Researcher: The target is the Inhibitor I9 domain-containing protein from Arabis alpina.

Target sequence: MKITYSHRPLMKIYMVNVDLGVYHDDCKQYEQLLHKVISGRSPKDALVYCYKKIESGFAAKLTYEEAVKLKGEKGIFEVVEQKIYLIDVMKLNG

Starting antibody Fv: VH: EVQLEQSGAELMKPGASVKISCKATGYSITYKYMEWIKQRPGHSLEWIGEILAARGIVYYNEKVKGKVTFTADASSNTAYMQLSSLTSEDSAVYYCARYYKGDYYWGQGTTLTVSS VL: DIELTQSPATLSVTPGDSVSLSCRASQSVSNFLHWYQQKSHESPRLLIKYATQSLSGIPSRFSGSGSGTDFTLSINSVETEDFGVYFCQQEFERPSTFGGGTKLDIK

Structure prediction before any mutation:
Amino acid sequence: MKITYSHRPLMKIYMVNVDLGVYHDDCKQYEQLLHKVISGRSPKDALVYCYKKIESGFAAKLTYEEAVKLKGEKGIFEVVEQKIYLIDVMKLNG
Amino acid sequence: EVQLEQSGAELMKPGASVKISCKATGYSITYKYMEWIKQRPGHSLEWIGEILAARGIVYYNEKVKGKVTFTADASSNTAYMQLSSLTSEDSAVYYCARYYKGDYYWGQGTTLTVSS
Amino acid sequence: DIELTQSPATLSVTPGDSVSLSCRASQSVSNFLHWYQQKSHESPRLLIKYATQSLSGIPSRFSGSGSGTDFTLSINSVETEDFGVYFCQQEFERPSTFGGGTKLDIK
Repeated sequence: MKITYSHRPLMKIYMVNVDLGVYHDDCKQYEQLLHKVISGRSPKDALVYCYKKIESGFAAKLTYEEAVKLKGEKGIFEVVEQKIYLIDVMKLNG
Repeated sequence: EVQLEQSGAELMKPGASVKISCKATGYSITYKYMEWIKQRPGHSLEWIGEILAARGIVYYNEKVKGKVTFTADASSNTAYMQLSSLTSEDSAVYYCARYYKGDYYWGQGTTLTVSS
Repeated sequence: DIELTQSPATLSVTPGDSVSLSCRASQSVSNFLHWYQQKSHESPRLLIKYATQSLSGIPSRFSGSGSGTDFTLSINSVETEDFGVYFCQQEFERPSTFGGGTKLDIK
């Protein structure tokens, strides 16, 4: 019998709407922002998508506490949990 | 309109503690950081840290660790900074500040004088 | 901590002159650099946010440029109301830091 340890709180996918005057649609800037609010992992592991074409912002895998920290940051308009279609998106991006 | 109103000037003796308040009107402090900045006479501005009232999340400048404590009361929409074990190096103007709708709003400043 | 070095420390000018104030960061801060004006006995006033963006109500003679490590605040045709101390601030990472300031004096 193998014992697998998980030390992370429950994470969900959040959609983050940003001010393009602050963030120039650049995934590197989103990684730096994530570095300021996440703990125990790389920003690259948290970042799911960078939305460049139609919407401004990104999607990230965060705990609730991390999402609250992110909502406080300058240039962040909204942080909203993605619902329902998460599993299908993750399978497609595999 | 957004305003940050700080408590009045303080004259304190070395070794005492003081608590400076910053009351916000025109917006809620709950989900955005309130920043605290120190300025000694003739010196530049020094970022002390910030607090997010929603979860009591704080970030302190390492240089003030153990000197400063941030708290906030969401129901009164007021942030607080406590300074302990006062010395003459703590004599300064202290500002609260926050970013809101494209601008930084600063309190009027609280002058602290620590004198024997 | 990211150090910001402002130069010159003091700049004496005649009204009507155009000037440039420098702020250099010890490492890249991307565009996360702000400029403030502080007059005697007042709170700082934000002039330029995110390196280049003017705030509403700031005279058009103030402009910002640069990114990464080298930033400039330009004042075209200085007016007597412009004297005071100018600070840059980075918010790229915690702790946020300020430059030492440039004092703009009138000759």

Modeller: Every structure and change in binding discussed here is a computed prediction, not a measurement.

Researcher: Numbering sequentially along each chain, the first substitution is VL Asn31Gln. The asparagine, in CDR-L1, hydrogen-bonds to the target's Gln29 and Val22 backbone. True or false: this variant is predicted to outperform the starting design.

Modeller: False, it is predicted to underperform by a wide margin. No reliable binding pose emerges, so there are no new contacts to explain why. Glutamine keeps the amide but is one methylene longer, which may be awkward in this particular background.

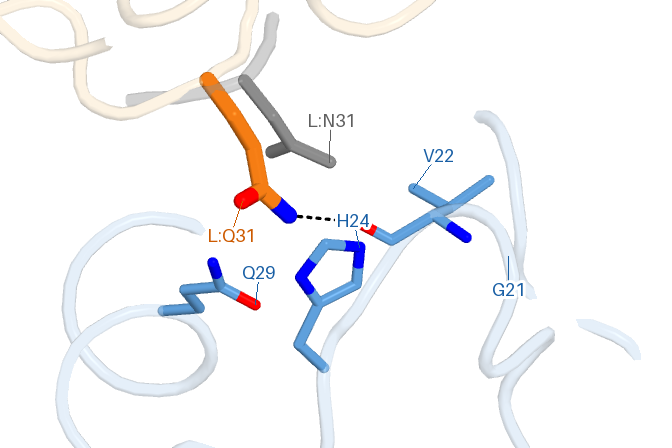
VL Asn31Gln, with the old side chain in gray, the new one in orange, and target Gly21, Val22, His24 and Gln29 in blue. The close-ups each come from a single predicted structure, whose polar contacts are dashed; the text counts only contacts that most of the models share.

Researcher: VH Lys101Asp changes a CDR-H3 residue with no lasting target contact. Does it make a better or a worse binder?

Modeller: A far worse predicted binder. Its placement on the target is uncertain, and direct contacts don't explain the loss. Reversing the charge might disturb the loop that presents VH Tyr99 and Tyr104 to target Lys74.

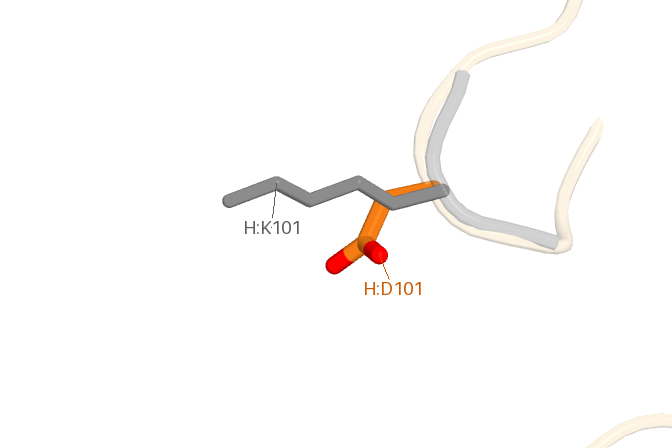
VH Lys101Asp laid onto the earlier design's pose, with no target residue near enough to draw.

Researcher: VH Tyr33, in CDR-H1, hydrogen-bonds to the target's Lys69 backbone and rests against its Gly72 and Glu73. Will the target be bound less tightly after VH Tyr33Phe?

Modeller: Yes, much less tightly, by prediction. The variant finds no convincing pose. Since phenylalanine keeps the ring and lacks only the hydroxyl, that group's bond to the target backbone probably matters.

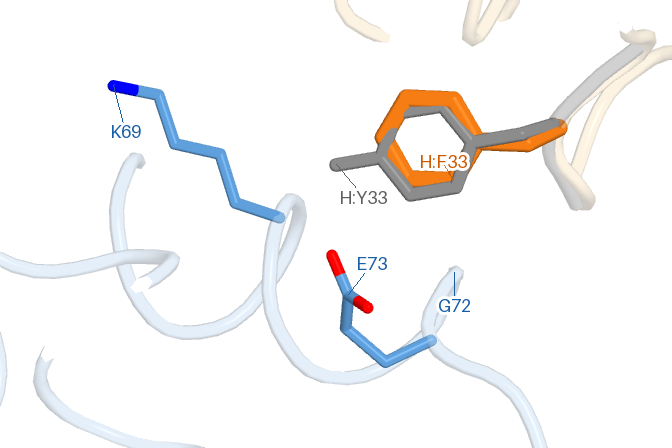
VH Tyr33Phe laid onto the earlier design's pose, beside target Lys69, Gly72 and Glu73.

Researcher: VH Arg55, in CDR-H2, lies against target Glu65 and Val68 and forms a salt bridge with that glutamate. Does VH Arg55Gly weaken binding?

Modeller: No, it strengthens predicted binding, and this variant becomes the running best. Glycine makes no consistent target contact, so the contacts don't account for the gain. Its backbone freedom may suit the loop's turn, and an exposed salt bridge may not repay the cost of immobilizing a long side chain.

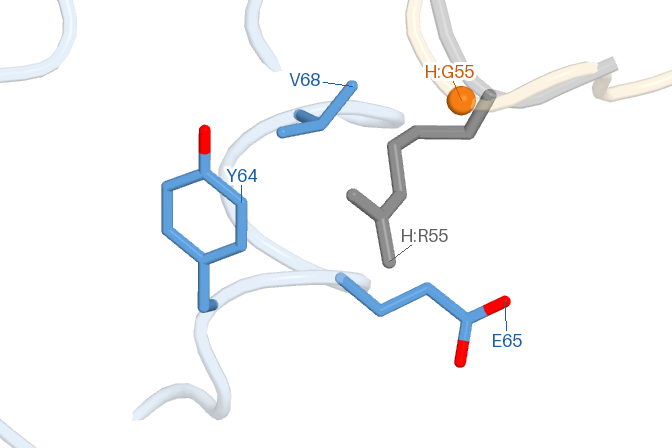
VH Arg55Gly near target Tyr64, Glu65 and Val68.

Researcher: With VH Gly55 carried forward, consider VH Tyr31Phe + VL Asn31Gln. The CDR-H1 tyrosine leans on target Lys71, while the asparagine now hydrogen-bonds to target His24 and Gln29. I need a binder at least as good as the running best. Does this clear that bar?

Modeller: No, it is predicted to fall far short. There is no dependable pose to inspect. The result resembles that of VL Asn31Gln alone, so it says little about the tyrosine's hydroxyl.

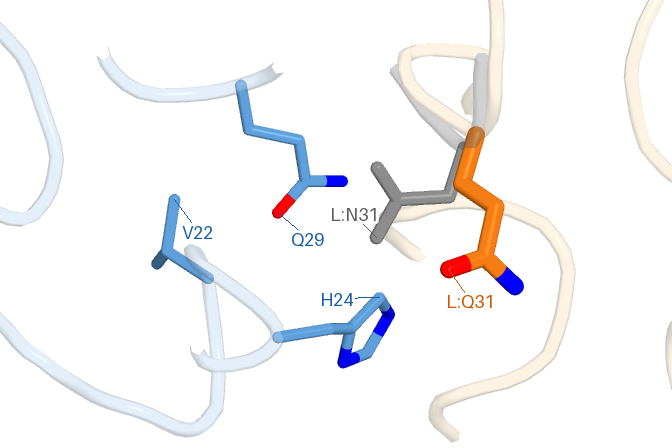
VL Asn31Gln, with the variant laid onto the earlier design's pose, near target Val22, His24 and Gln29.

Researcher: VH Ile57, in CDR-H2, sits against target Val68 and Lys69. Any binding penalty from VH Ile57Gln?

Modeller: Yes, a large predicted penalty. Glutamine still touches Lys69 and hydrogen-bonds to it, but loses Val68. Elsewhere, VL Asn31 gains a bond to the target's Val22 backbone, and VL Gln53 settles against target Gly21. The likely lesson is that extra polar contacts don't replace hydrophobic cover for the valine on this helix.

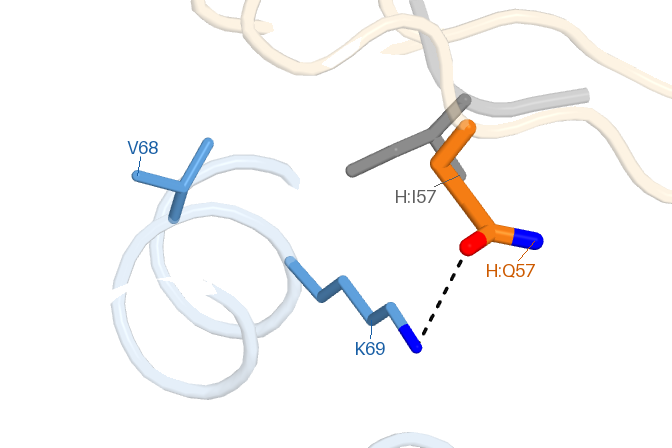
VH Ile57Gln beside target Val68 and Lys69.

Researcher: VL Arg94, in CDR-L3, forms a salt bridge with target Glu73. True or false: the VL Arg94Lys variant would outperform the running best.

Modeller: False, it is expected to underperform badly. No well-defined complex appears, although the positive charge is preserved. Arginine's longer reach and broad guanidinium group, which can engage both carboxylate oxygens, may be what this site needs.

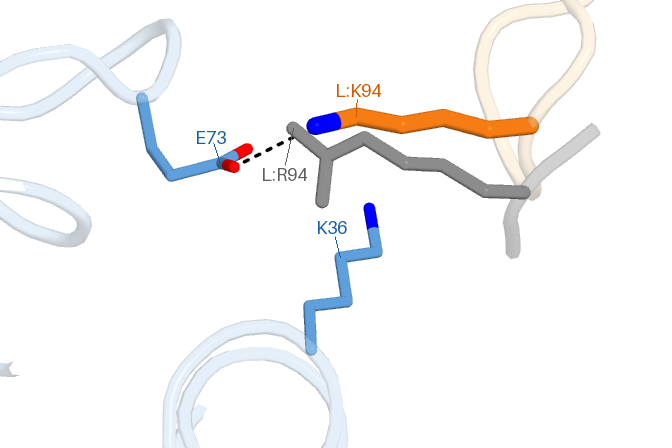
VL Arg94Lys with target Lys36 and Glu73.

Researcher: VH Tyr104, in CDR-H3, lies along target Lys74 and hydrogen-bonds to it. Does VH Tyr104Phe give a better or a worse binder?

Modeller: A worse one, as modelled. The ring stays against Lys74 but the hydrogen bond goes, while VL Asn31 picks up a bond to the target's Val22 backbone. The hydroxyl probably helps satisfy the lysine, whose charge is costly to enclose without polar partners.

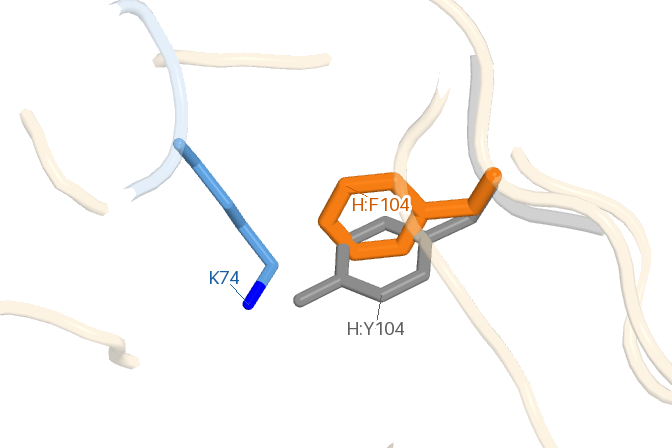
VH Tyr104Phe next to target Lys74.

Researcher: Take VL Gln53His + VL Glu91Trp. The CDR-L2 glutamine hydrogen-bonds to the target's Gly21 backbone. The CDR-L3 glutamate presses against target Lys74 in a salt bridge, and its backbone bonds to target Lys36. Will the target be bound less tightly?

Modeller: Yes, far less tightly in the prediction. Histidine only grazes Gly21. Tryptophan keeps the backbone bond and contacts target Val22 and Lys74, but cannot pair with the lysine's charge. That lost salt bridge is a plausible cause, though the two substitutions can't be separated.

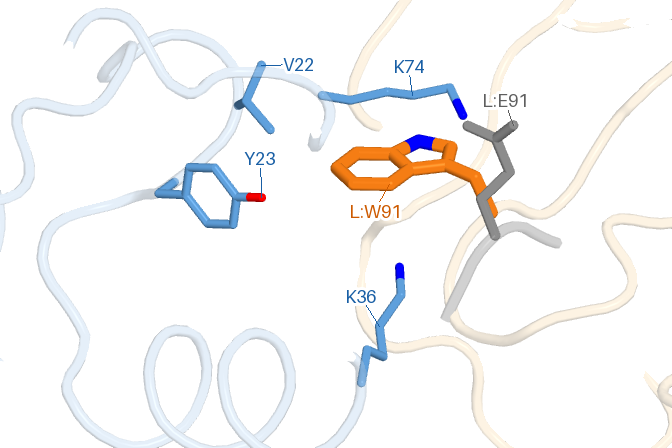
VL Glu91Trp among target Val22, Tyr23, Lys36 and Lys74.

Researcher: VH Lys32, in CDR-H1, hydrogen-bonds to the target backbone at Lys71, Glu73 and Ile76, and touches target Gly72. Does VH Lys32Arg weaken binding?

Modeller: Yes, predicted binding weakens. Arginine loses those bonds and merely brushes Lys71, Gly72 and Ile76. Backbone carbonyls where the target helix ends probably form a niche that fits lysine's compact ammonium group better than a flat guanidinium.

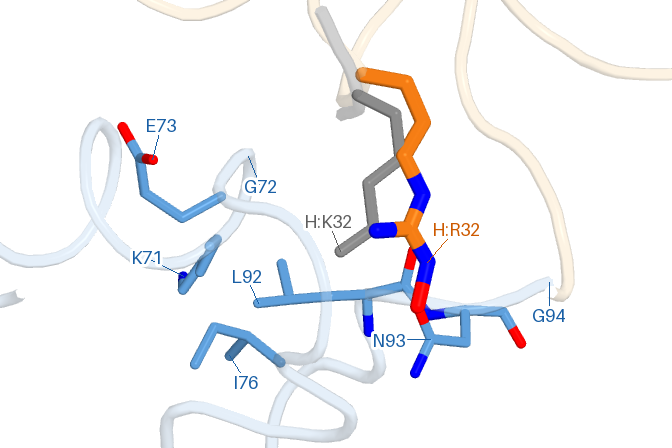
VH Lys32Arg with nearby target residues including Lys71, Gly72, Glu73 and Ile76.

Researcher: In VH Tyr59Thr + VL Ser30Asp, the old CDR-H2 tyrosine only skims target Lys36 and Lys69, and the CDR-L1 serine hydrogen-bonds to target Gln29. Is this variant at least as good as the running best?

Modeller: No, its computed binding falls short. Threonine has no persistent target contact, and aspartate hardly reaches Gln29. VH Tyr33 loses its bond to the Lys69 backbone and its contact with target Glu73, while the backbone bond of VL Phe92 moves from target Gln32 to Lys36. The interface seems to shift, and either substitution could contribute.

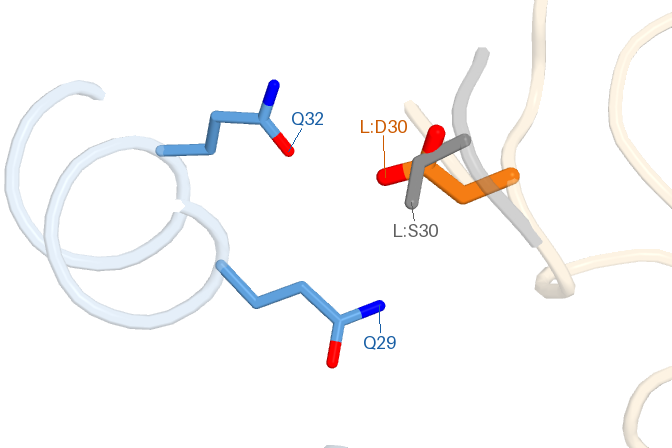
VL Ser30Asp near target Gln29 and Gln32.

Researcher: VH Tyr59Glu alone puts a negative charge where that tyrosine skims target Lys36 and Lys69. Any binding penalty?

Modeller: Yes, a penalty is predicted. Glutamate engages neither lysine steadily, and VH Tyr33 loses the same contacts again. This suggests that the ring of VH Tyr59 works indirectly, helping keep VH Tyr33 seated on the target.

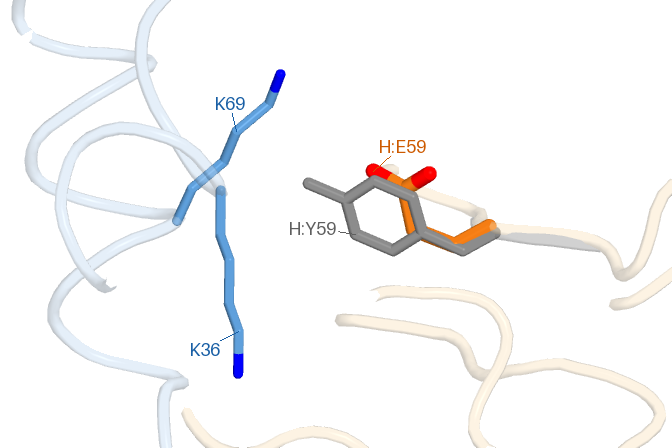
VH Tyr59Glu with target Lys36 and Lys69.

Researcher: Now VH Tyr31Asp + VL Asn31Gln. In the running best, the tyrosine rests on target Lys71, and the asparagine bonds to target His24 and Gln29. True or false: this variant would outperform it.

Modeller: True, it is predicted to outperform it and becomes the running best, with both substitutions carried forward. Aspartate lightly touches target Lys71 and Gly72. Glutamine hydrogen-bonds to the target's Val22 backbone and Gln29, and lies against His24.

This differs from the earlier VH Tyr31Phe + VL Asn31Gln variant only at VH position 31, so alongside the glutamine, aspartate is much preferred to phenylalanine. Attraction to the lysine-rich target surface may be why. Whether the glutamine helps or is just tolerated remains open, since the aspartate isn't seen without it.

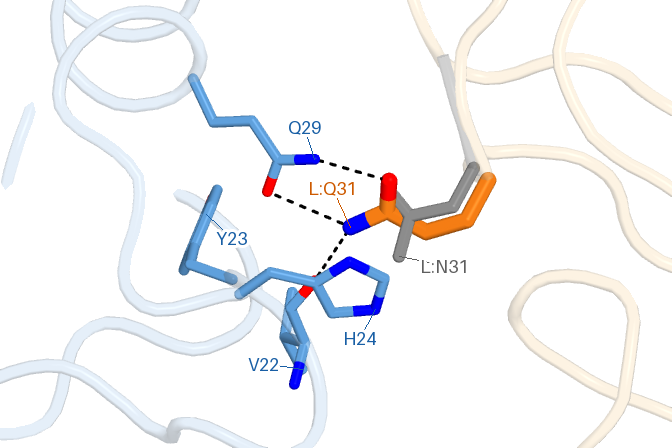
VL Asn31Gln beside target Val22, Tyr23, His24 and Gln29.

Researcher: VH Tyr59 still makes only glancing contact with target Lys36 and Lys69. Does VH Tyr59Arg turn this into a better or a worse binder?

Modeller: A worse predicted binder. Arginine adds a hydrogen bond to the Lys36 backbone and a salt bridge with target Glu73, and the backbone bond of VL Phe92 switches from target Gln32 to Lys36. Yet VH Tyr33 again loses its hold on Lys69 and Glu73. The threonine, glutamate and arginine variants all share that loss, which probably outweighs the new bonds.

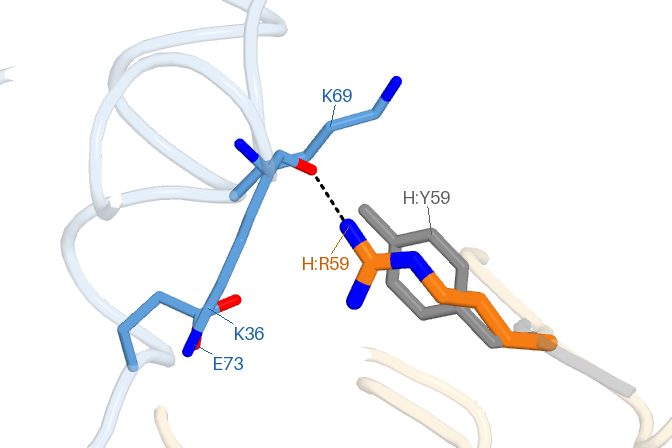
VH Tyr59Arg near target Lys36, Lys69 and Glu73.

Researcher: VH Tyr33Trp + VL Glu91Arg replaces the tyrosine that meets target Lys69, Gly72 and Glu73, and the glutamate that pairs with target Lys74 and bonds through its backbone to target Lys36. Will the target be bound less tightly?

Modeller: Yes, modelled binding is far weaker. No trustworthy pose emerges, so neither substitution can be singled out. Tryptophan is bulkier and lacks the hydroxyl, while arginine would put a positive charge beside Lys74. Either could be disruptive.

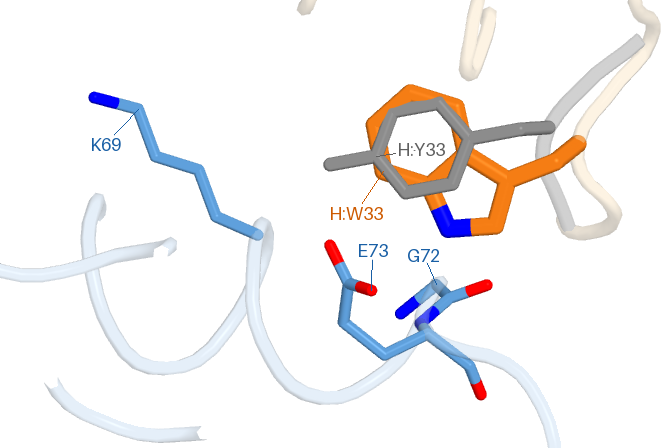
VH Tyr33Trp, with the variant laid onto the earlier design's pose, beside target Lys69, Gly72 and Glu73.

Researcher: Which design is best overall?

Modeller: The one carrying VH Tyr31Asp + VH Arg55Gly + VL Asn31Gln. It is predicted to bind far better than the starting design, with moderate confidence in the modelled interface.

Final sequence: VH: EVQLEQSGAELMKPGASVKISCKATGYSITDKYMEWIKQRPGHSLEWIGEILAAGGIVYYNEKVKGKVTFTADASSNTAYMQLSSLTSEDSAVYYCARYYKGDYYWGQGTTLTVSS VL: DIELTQSPATLSVTPGDSVSLSCRASQSVSQFLHWYQQKSHESPRLLIKYATQSLSGIPSRFSGSGSGTDFTLSINSVETEDFGVYFCQQEFERPSTFGGGTKLDIK

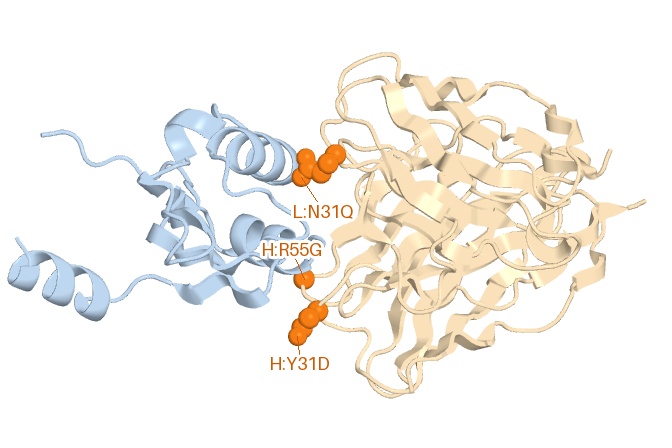
The whole final complex, with the target in pale blue, the binder in pale orange, and side chains that differ from the start as orange spheres.

Researcher: What does this target want from a binder?

Modeller: The predictions favor surrounding target Lys74 with acidic side chains, VH Glu35 and VL Glu91, and aromatic ones, VH Tyr99 and Tyr104, the latter with its hydroxyl. Along the preceding target helix and its end, they favor lysine at VH 32 and tyrosine at VH 33 for backbone bonds, hydrophobic VH Leu52 and Ile57 over target Val68, and arginine at VL 94 facing target Glu73.

On the other side, VL Gln31 and Gln53 supply hydrogen bonds, while VL Phe32, Tyr50 and Phe92 cover target Val22, Tyr23, Gln29 and Gln32. The case for those VL rings, and for VH Glu35, Leu52 and Tyr99, rests on modelled contacts alone.

At the edges, the predictions favor glycine at VH 55, aspartate at VH 31 together with glutamine at VL 31, and keeping VH Tyr59 and Lys101 despite their scant contact. They argue against swapping lysine and arginine at VH 32 or VL 94, removing bonded tyrosine hydroxyls, and adding polar contacts at the expense of existing packing.